The target is a bacterial transcriptional regulator of the CopG family. The site is a mostly helical surface where aromatic residues and leucines lie among polar side chains.

Target sequence: MDQQITLTLSEAALQRASNLAGVVSRPIEKILADALEYALPDIGSEVLPAVATLSNDEVVALAQARMNAKEDAQLSELLERQQAGALTNGDRATLNNLFQAYLRLWLRQSEALAEAVKRGLRESLSSVA

Starting nanobody: QVQLVESGGGSVQAGGSLRLSCAASGYTFSTALTAWFRQAPGKGDERVAVIADLMGYINYADSVKGRFTISQDNAKNTVYLQMNSLKPEDTALYYCASHRFSRFNPGGINWGQGTQVTVSS

Folding the sequences together gives this model.
Amino acid sequence: MDQQITLTLSEAALQRASNLAGVVSRPIEKILADALEYALPDIGSEVLPAVATLSNDEVVALAQARMNAKEDAQLSELLERQQAGALTNGDRATLNNLFQAYLRLWLRQSEALAEAVKRGLRESLSSVA
Amino acid sequence: QVQLVESGGGSVQAGGSLRLSCAASGYTFSTALTAWFRQAPGKGDERVAVIADLMGYINYADSVKGRFTISQDNAKNTVYLQMNSLKPEDTALYYCASHRFSRFNPGGINWGQGTQVTVSS
């Protein structure tokens, strides 16, 4: 059952949402709702739209999605500490949050890459790399 | 250089079991995020199960929860998918994908070629 709430967003957040809405030709409220569902921690399970239902442009964009460079570096450092047995209790919440963000992005990106190959879009994506 | 090879597919009657393996050469699963995917006729790709052993993380698609078990044997450098109580709708090409934690990069995902699972009623 869907619920409605009212949010106040920073000017920067609204600008980013507006820019994306323009690029993908979708309503800004849909962009914001999807972003929140994507970013929120999933205590039980996470339900996302099937990648097969996305447009070619959305598949390409998702296949190219990257974790923020600072967050990527921080995650890598914390995983190295964990592997070495040097992770402190103070770092654990940060590691878990970054890992969840990485997991969601990687899984969606993996699905988008597989879909792009299935649709014949992969060669154009791989030629940039 | 990096190669992921799936095995253990085949034909089985409904209610049966199969164990799939994803074995790696030139690549180490111990610090990776690894997932099993499946592609059924007329359907999009489905993520079936995920393991990140270093994080103690395992997750399953609702469609297989309680029937499939993912596991990882670091000594054998192999990820397994135990599939029990198989149904005809589990018929698909099953393949593994893996990415090391130290860097997130679309070109860094390693894919297997897949192994066919066919479940007859």

All structures here are models, so every effect on binding is a prediction rather than a measurement. Numbering is sequential along each chain, not by an antibody scheme. Edits are always in the binder, whose binding loops are CDR1, CDR2 and CDR3.

## Variant 1

Binder Tyr57 (CDR2) touches target Phe99 and Leu103. In CDR3, Phe101 touches target Leu79, Phe99 and Tyr102, while Phe104 has no steady partner. What do Y57L, F101W and F104I do?

Result: Predicted affinity decreases. No reliable pose emerges, so contacts cannot explain why.

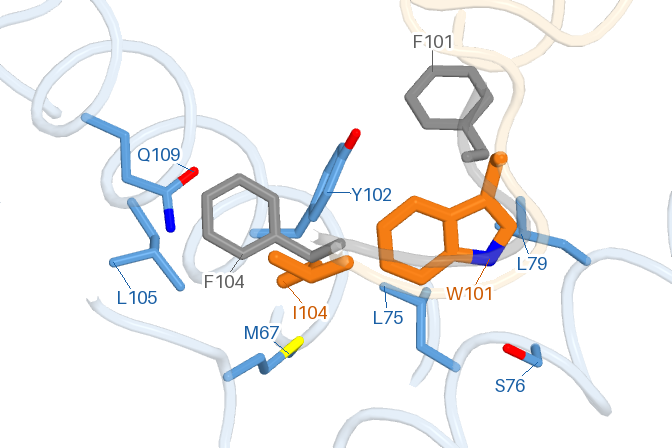
F101W and F104I near target Leu79 and Tyr102, with old side chains gray, new ones orange and target residues blue. Throughout, dashed lines are the polar contacts of just the one model drawn; the text counts only contacts that most of the models share.

## Variant 2

Binder Val50 (CDR2) grazes target Leu107, and Arg103 (CDR3) grazes target Asp72 and Ser76. Do V50T and R103S matter?

Result: Predicted binding is about unchanged, and the starting design stays. Binder Thr50 has no steady contact and Ser103 keeps the faint ones, suggesting little was at stake.

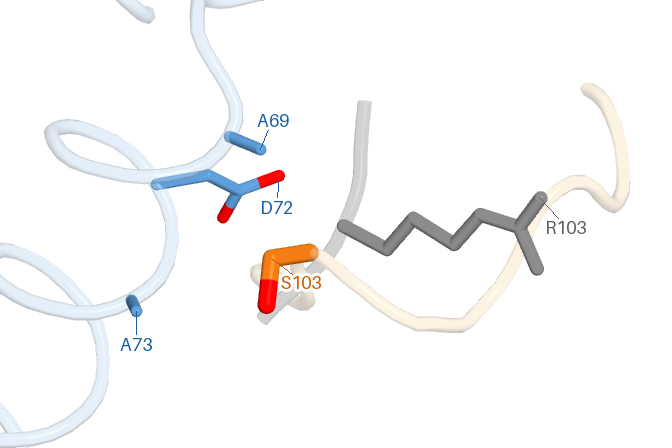
R103S near target Asp72 and Ala73, with the old binder overlaid on the new pose.

## Variant 3

In CDR3, Phe101 rests on target Leu79, Phe99 and Tyr102, and Ile109 on target Trp106 and Ser110. What follows from F101P and I109F?

Result: The pair is predicted to boost binding and is carried forward. Pro101 meets target Leu75, Ser76, Leu79 and Tyr102, while Phe109 meets target Ser110 and Leu113. Proline may stiffen the loop against the helix, though either edit could be responsible.

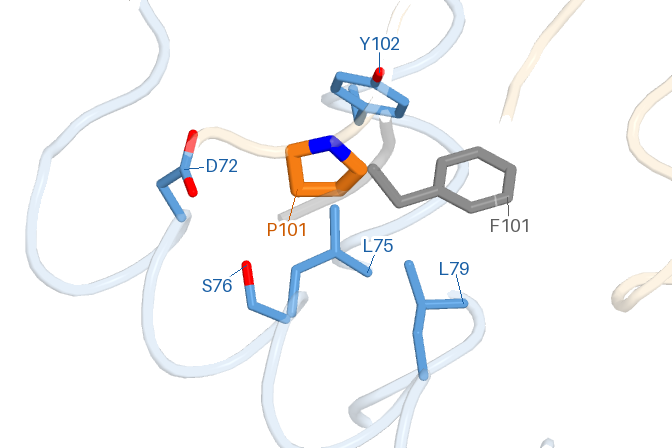
F101P near target Leu75, Leu79 and Tyr102, with the old binder overlaid on the new pose.

## Variant 4

In CDR3, His99 hydrogen-bonds to target Tyr102 and touches target Trp106, and Pro101 nestles by target Leu75 and Leu79. How do H99Y and P101L fare?

Result: They are predicted to destabilize the complex. Binder Tyr99 lacks the side-chain hydrogen bond, and Leu101 trades target Leu79 for Asp72, probably a poorer neighbor for a hydrocarbon.

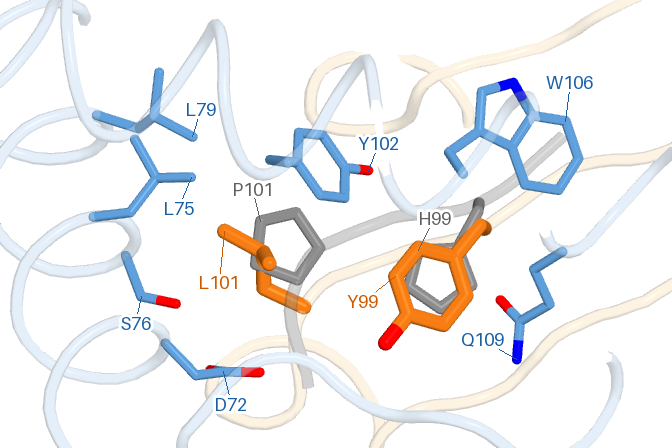
H99Y and P101L near target Asp72, Leu79 and Tyr102.

## Variant 5

In CDR3, Ser102 hydrogen-bonds to target Asp72, and Gly107 brushes target Arg66. What do S102H and G107E change?

Result: Predicted affinity holds about level, and neither is kept. His102 swaps the side-chain bond to target Asp72 for one to Arg66, perhaps an even trade. Glu107 hardly reaches the target.

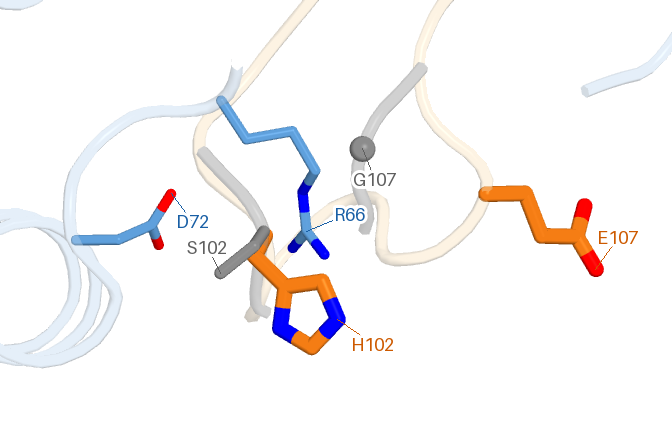
S102H and G107E with target Arg66 and Asp72.

## Variant 6

Binder Ser102 bonds to target Asp72 through both side chain and backbone, while nearby Phe104 skims target Glu80. What about S102Y with F104M?

Result: Predicted affinity increases, making this the best design so far. In a shifted pose, binder Tyr102 lies against target Arg66 and hydrogen-bonds to it, keeping the backbone bond to Asp72. Met104 settles on target Ser76 and Leu79. A ring suits arginine's flat charged group and methionine molds to surfaces, so both may contribute.

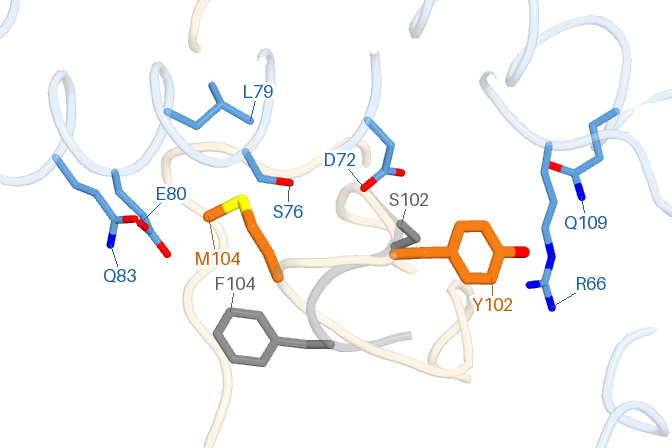
S102Y and F104M near target Arg66, Ser76 and Leu79.

## Variant 7

Binder Ala35 (CDR1) sits against target Trp106, and Met55 (CDR2) against target Asn96 and Phe99. How does the site take A35Y and M55F?

Result: The edits are predicted to diminish binding sharply. Tyr35 contacts target Ser110 instead of Trp106, which binder Val50 also loses. Phe55 touches target Leu95 and Phe99. Bulk at position 35 may spoil the fit around the tryptophan.

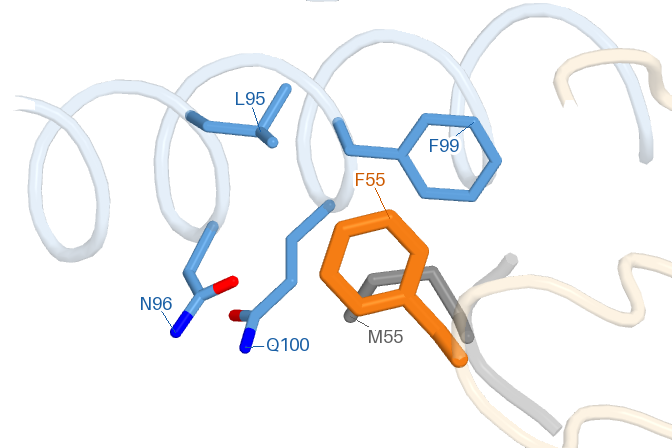
M55F near target Leu95, Asn96 and Phe99.

## Variant 8

In CDR3, the backbone of Arg100 bonds to target Tyr102, and the binder's own Tyr102 touches and hydrogen-bonds to target Arg66. What happens with R100T and Y102F?

Result: Predicted binding scarcely moves, and neither is kept. The backbone bond survives, and Phe102 still lies on target Arg66, suggesting that the ring matters more than its hydroxyl.

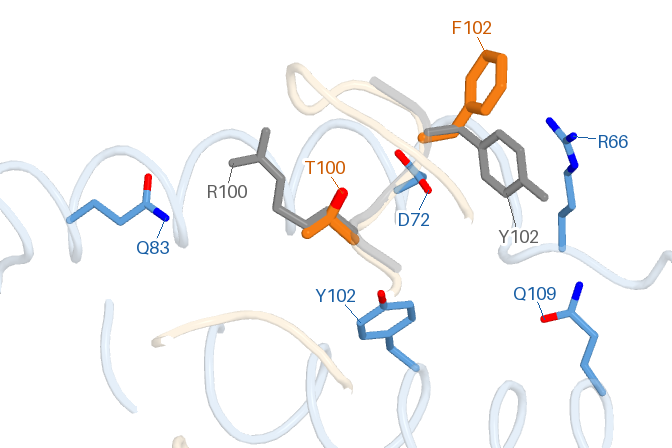
R100T and Y102F near target Arg66, Asp72 and Tyr102.

## Variant 9

In CDR1, Thr34 grazes target Trp106 and Ala35 rests on it. Binder His99 touches it too and bonds to target Tyr102. What do T34L, A35V and H99T bring?

Result: Predicted affinity decreases greatly. Leu34 has no steady partner. Val35 and Thr99 still touch target Trp106, but binder Val50 loses it, and Thr99 lacks the backbone bond to target Tyr102. Even valine may crowd position 35, though no edit is isolated.

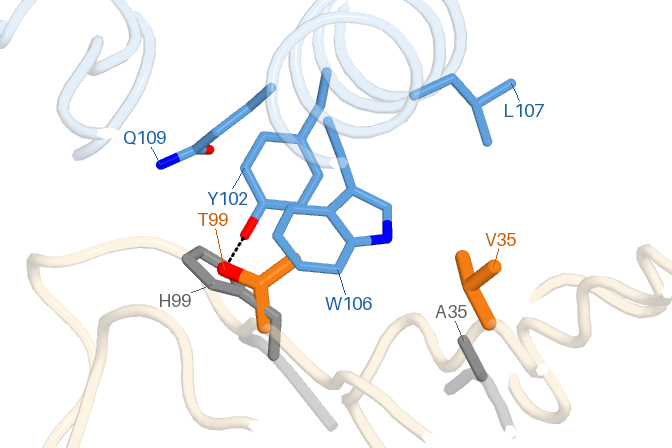
A35V and H99T near target Tyr102 and Trp106.

## Variant 10

Binder Ala35 contacts target Trp106, and binder Tyr102 holds target Arg66 and Asp72. Where do A35Y and Y102R lead?

Result: They are predicted to destabilize the complex severely. The pose shifts, and Arg102 leaves its old partners for target Ser76 and a salt bridge to Glu80. Tyr35 bonds to the backbone of target Trp106, but both it and binder Leu33 stop packing against that residue. The new polar bonds apparently cannot repay these losses.

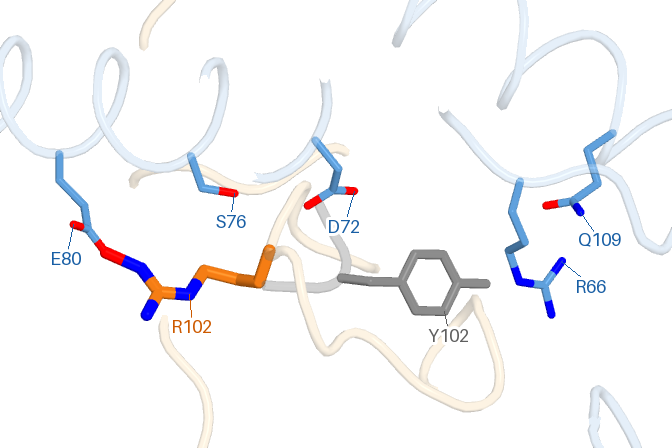
Y102R with target Arg66, Ser76 and Glu80.

## Variant 11

Binder Thr31 (CDR1) touches target Leu79 and Gln83. In CDR3, Tyr102 lies on target Arg66, and Arg103 meets target Asp72, Ala73 and Ser76. How do T31D, Y102D and R103L perform?

Result: Predicted affinity decreases steeply. In a shifted pose, Asp31 keeps only faint contacts, Asp102 loses target Arg66, and binder Leu103 touches target Ala69 and Ala73. A more negative binder may be repelled by target Asp72 and Glu80.

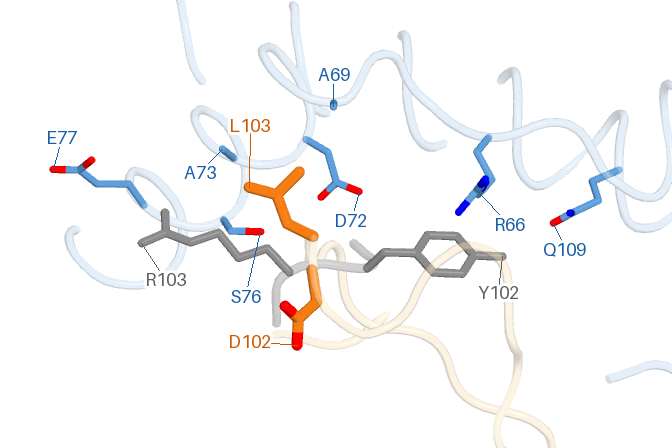
Y102D and R103L near target Arg66, Asp72 and Ala73.

## Variant 12

Binder Leu33 (CDR1) sits among target Phe99, Tyr102, Leu103 and Trp106, and binder His99 shares two of those rings. What is the effect of L33K and H99R, plus R103G beside target Ala73 and Ser76?

Result: The trio is predicted to diminish binding greatly. Without a dependable pose, contacts offer no explanation, but burying a charge at position 33 is plausibly costly.

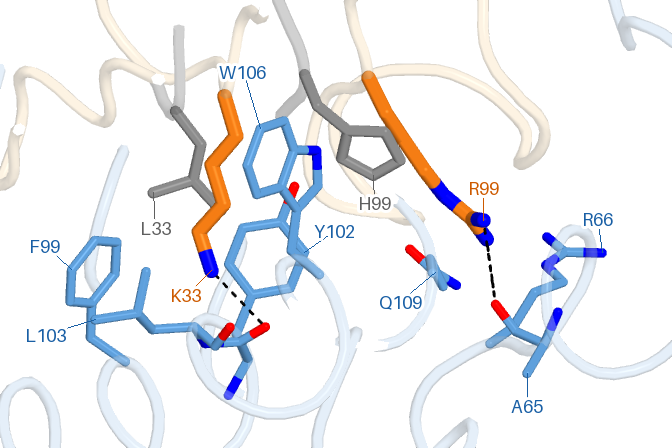
L33K and H99R with target Phe99, Tyr102 and Trp106.

## Variant 13

In CDR2, Ala52 touches target Phe99 and Leu103, and Tyr57 touches target Ile43, Leu103 and Leu107. Binder His99 bonds to target Tyr102. What comes of A52F, Y57F and H99K?

Result: They are predicted to stabilize the complex, and all are carried forward. Phe52 covers target Leu79 and Phe99, and Phe57 covers target Phe99 and Leu103. Lys99 runs along target Trp106 and hydrogen-bonds to target Gln109. The rings may bury more nonpolar surface while lysine's tip finds a polar partner, but the credit cannot be divided.

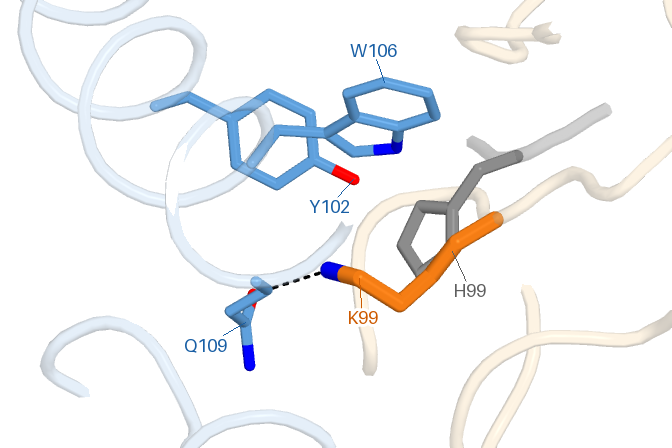
H99K near target Tyr102, Trp106 and Gln109.

## Variant 14

In CDR3, Asn105 has no steady partner, and Gly107 only brushes target Arg66. Do N105S and G107M make a difference?

Result: Predicted affinity is essentially the same, and neither is kept. Neither new residue steadily touches the target, so both probably face solvent.

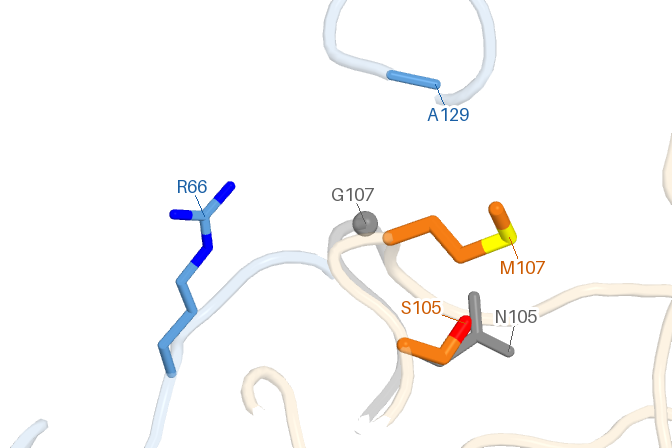
N105S and G107M with target Arg66 and Ala129.

## Variant 15

Binder Phe29 (CDR1) and Ile58 (CDR2) make no lasting target contact, and Gly107 grazes target Arg66. What about F29L, I58L and G107M?

Result: The set is predicted to diminish binding sharply. None of the new residues engages the target, so their contacts do not explain it. Since G107M was tolerated in variant 14, F29L or I58L may disturb the packing that supports the loops.

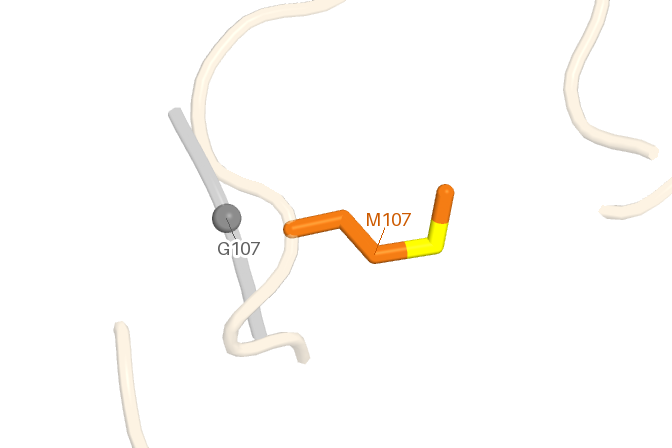
G107M, with the old binder overlaid on the new pose and no target residue close enough to draw.

## Variant 16

In CDR2, Leu54 touches target Leu79, Gln82 and Gln83, and Phe57 spans target Phe99 and Leu103. How do L54H and F57L fare?

Result: Predicted affinity decreases greatly. His54 gains a hydrogen bond to target Gln82 but loses Leu79, as do binder Phe52 and Met55. Leu57 no longer reaches target Phe99. The loop's hydrophobic cluster appears to loosen.

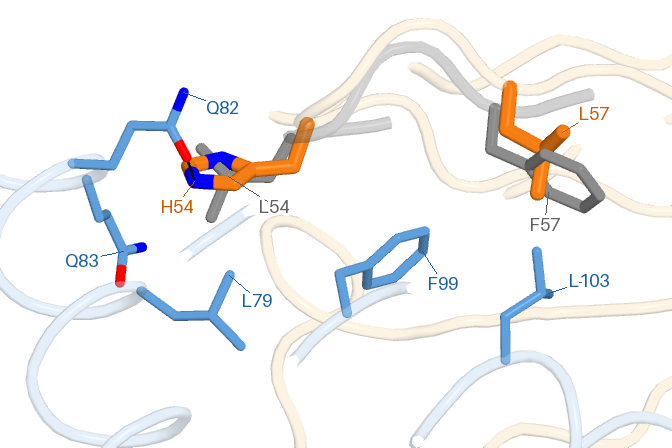
L54H and F57L near target Leu79, Gln82 and Phe99.

## What the target wants

The best design overall is variant 13, which carries A52F, Y57F, H99K, F101P, S102Y, F104M and I109F and is predicted to bind far better than the start.

Final sequence: QVQLVESGGGSVQAGGSLRLSCAASGYTFSTALTAWFRQAPGKGDERVAVIFDLMGFINYADSVKGRFTISQDNAKNTVYLQMNSLKPEDTALYYCASKRPYRMNPGGFNWGQGTQVTVSS

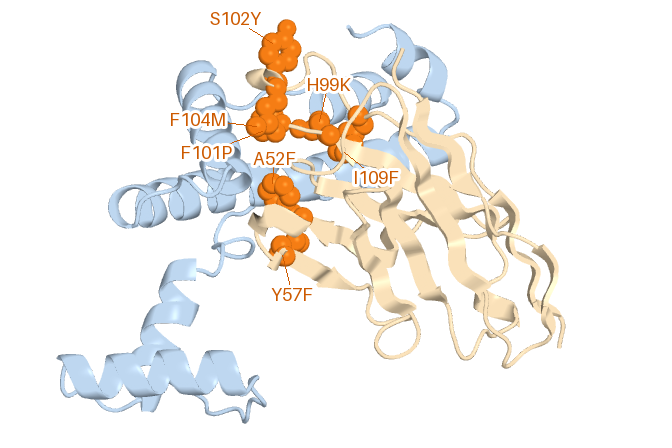
The final complex, with the target pale blue, the binder pale orange and side chains that differ from the start as orange spheres.

Because the edits came in groups, preferences at single positions are inferences. The predictions favor nonpolar cover for target Leu79, Phe99, Leu103 and Trp106, supplied by binder Leu33, Phe52, Leu54, Met55, an aromatic ring at 57 and a small alanine at 35. Framework residues Phe37 and Trp111 extend that cover to target Leu113.

In CDR3, they favor lysine at 99 reaching target Gln109, proline at 101, a ring at 102 against target Arg66, and hydrophobic side chains at 104 and 109. They disfavor bulk at binder position 35, charge at 33 or 102, leucine at 57, and changing Phe29 and Ile58 together, even though neither steadily touches the target.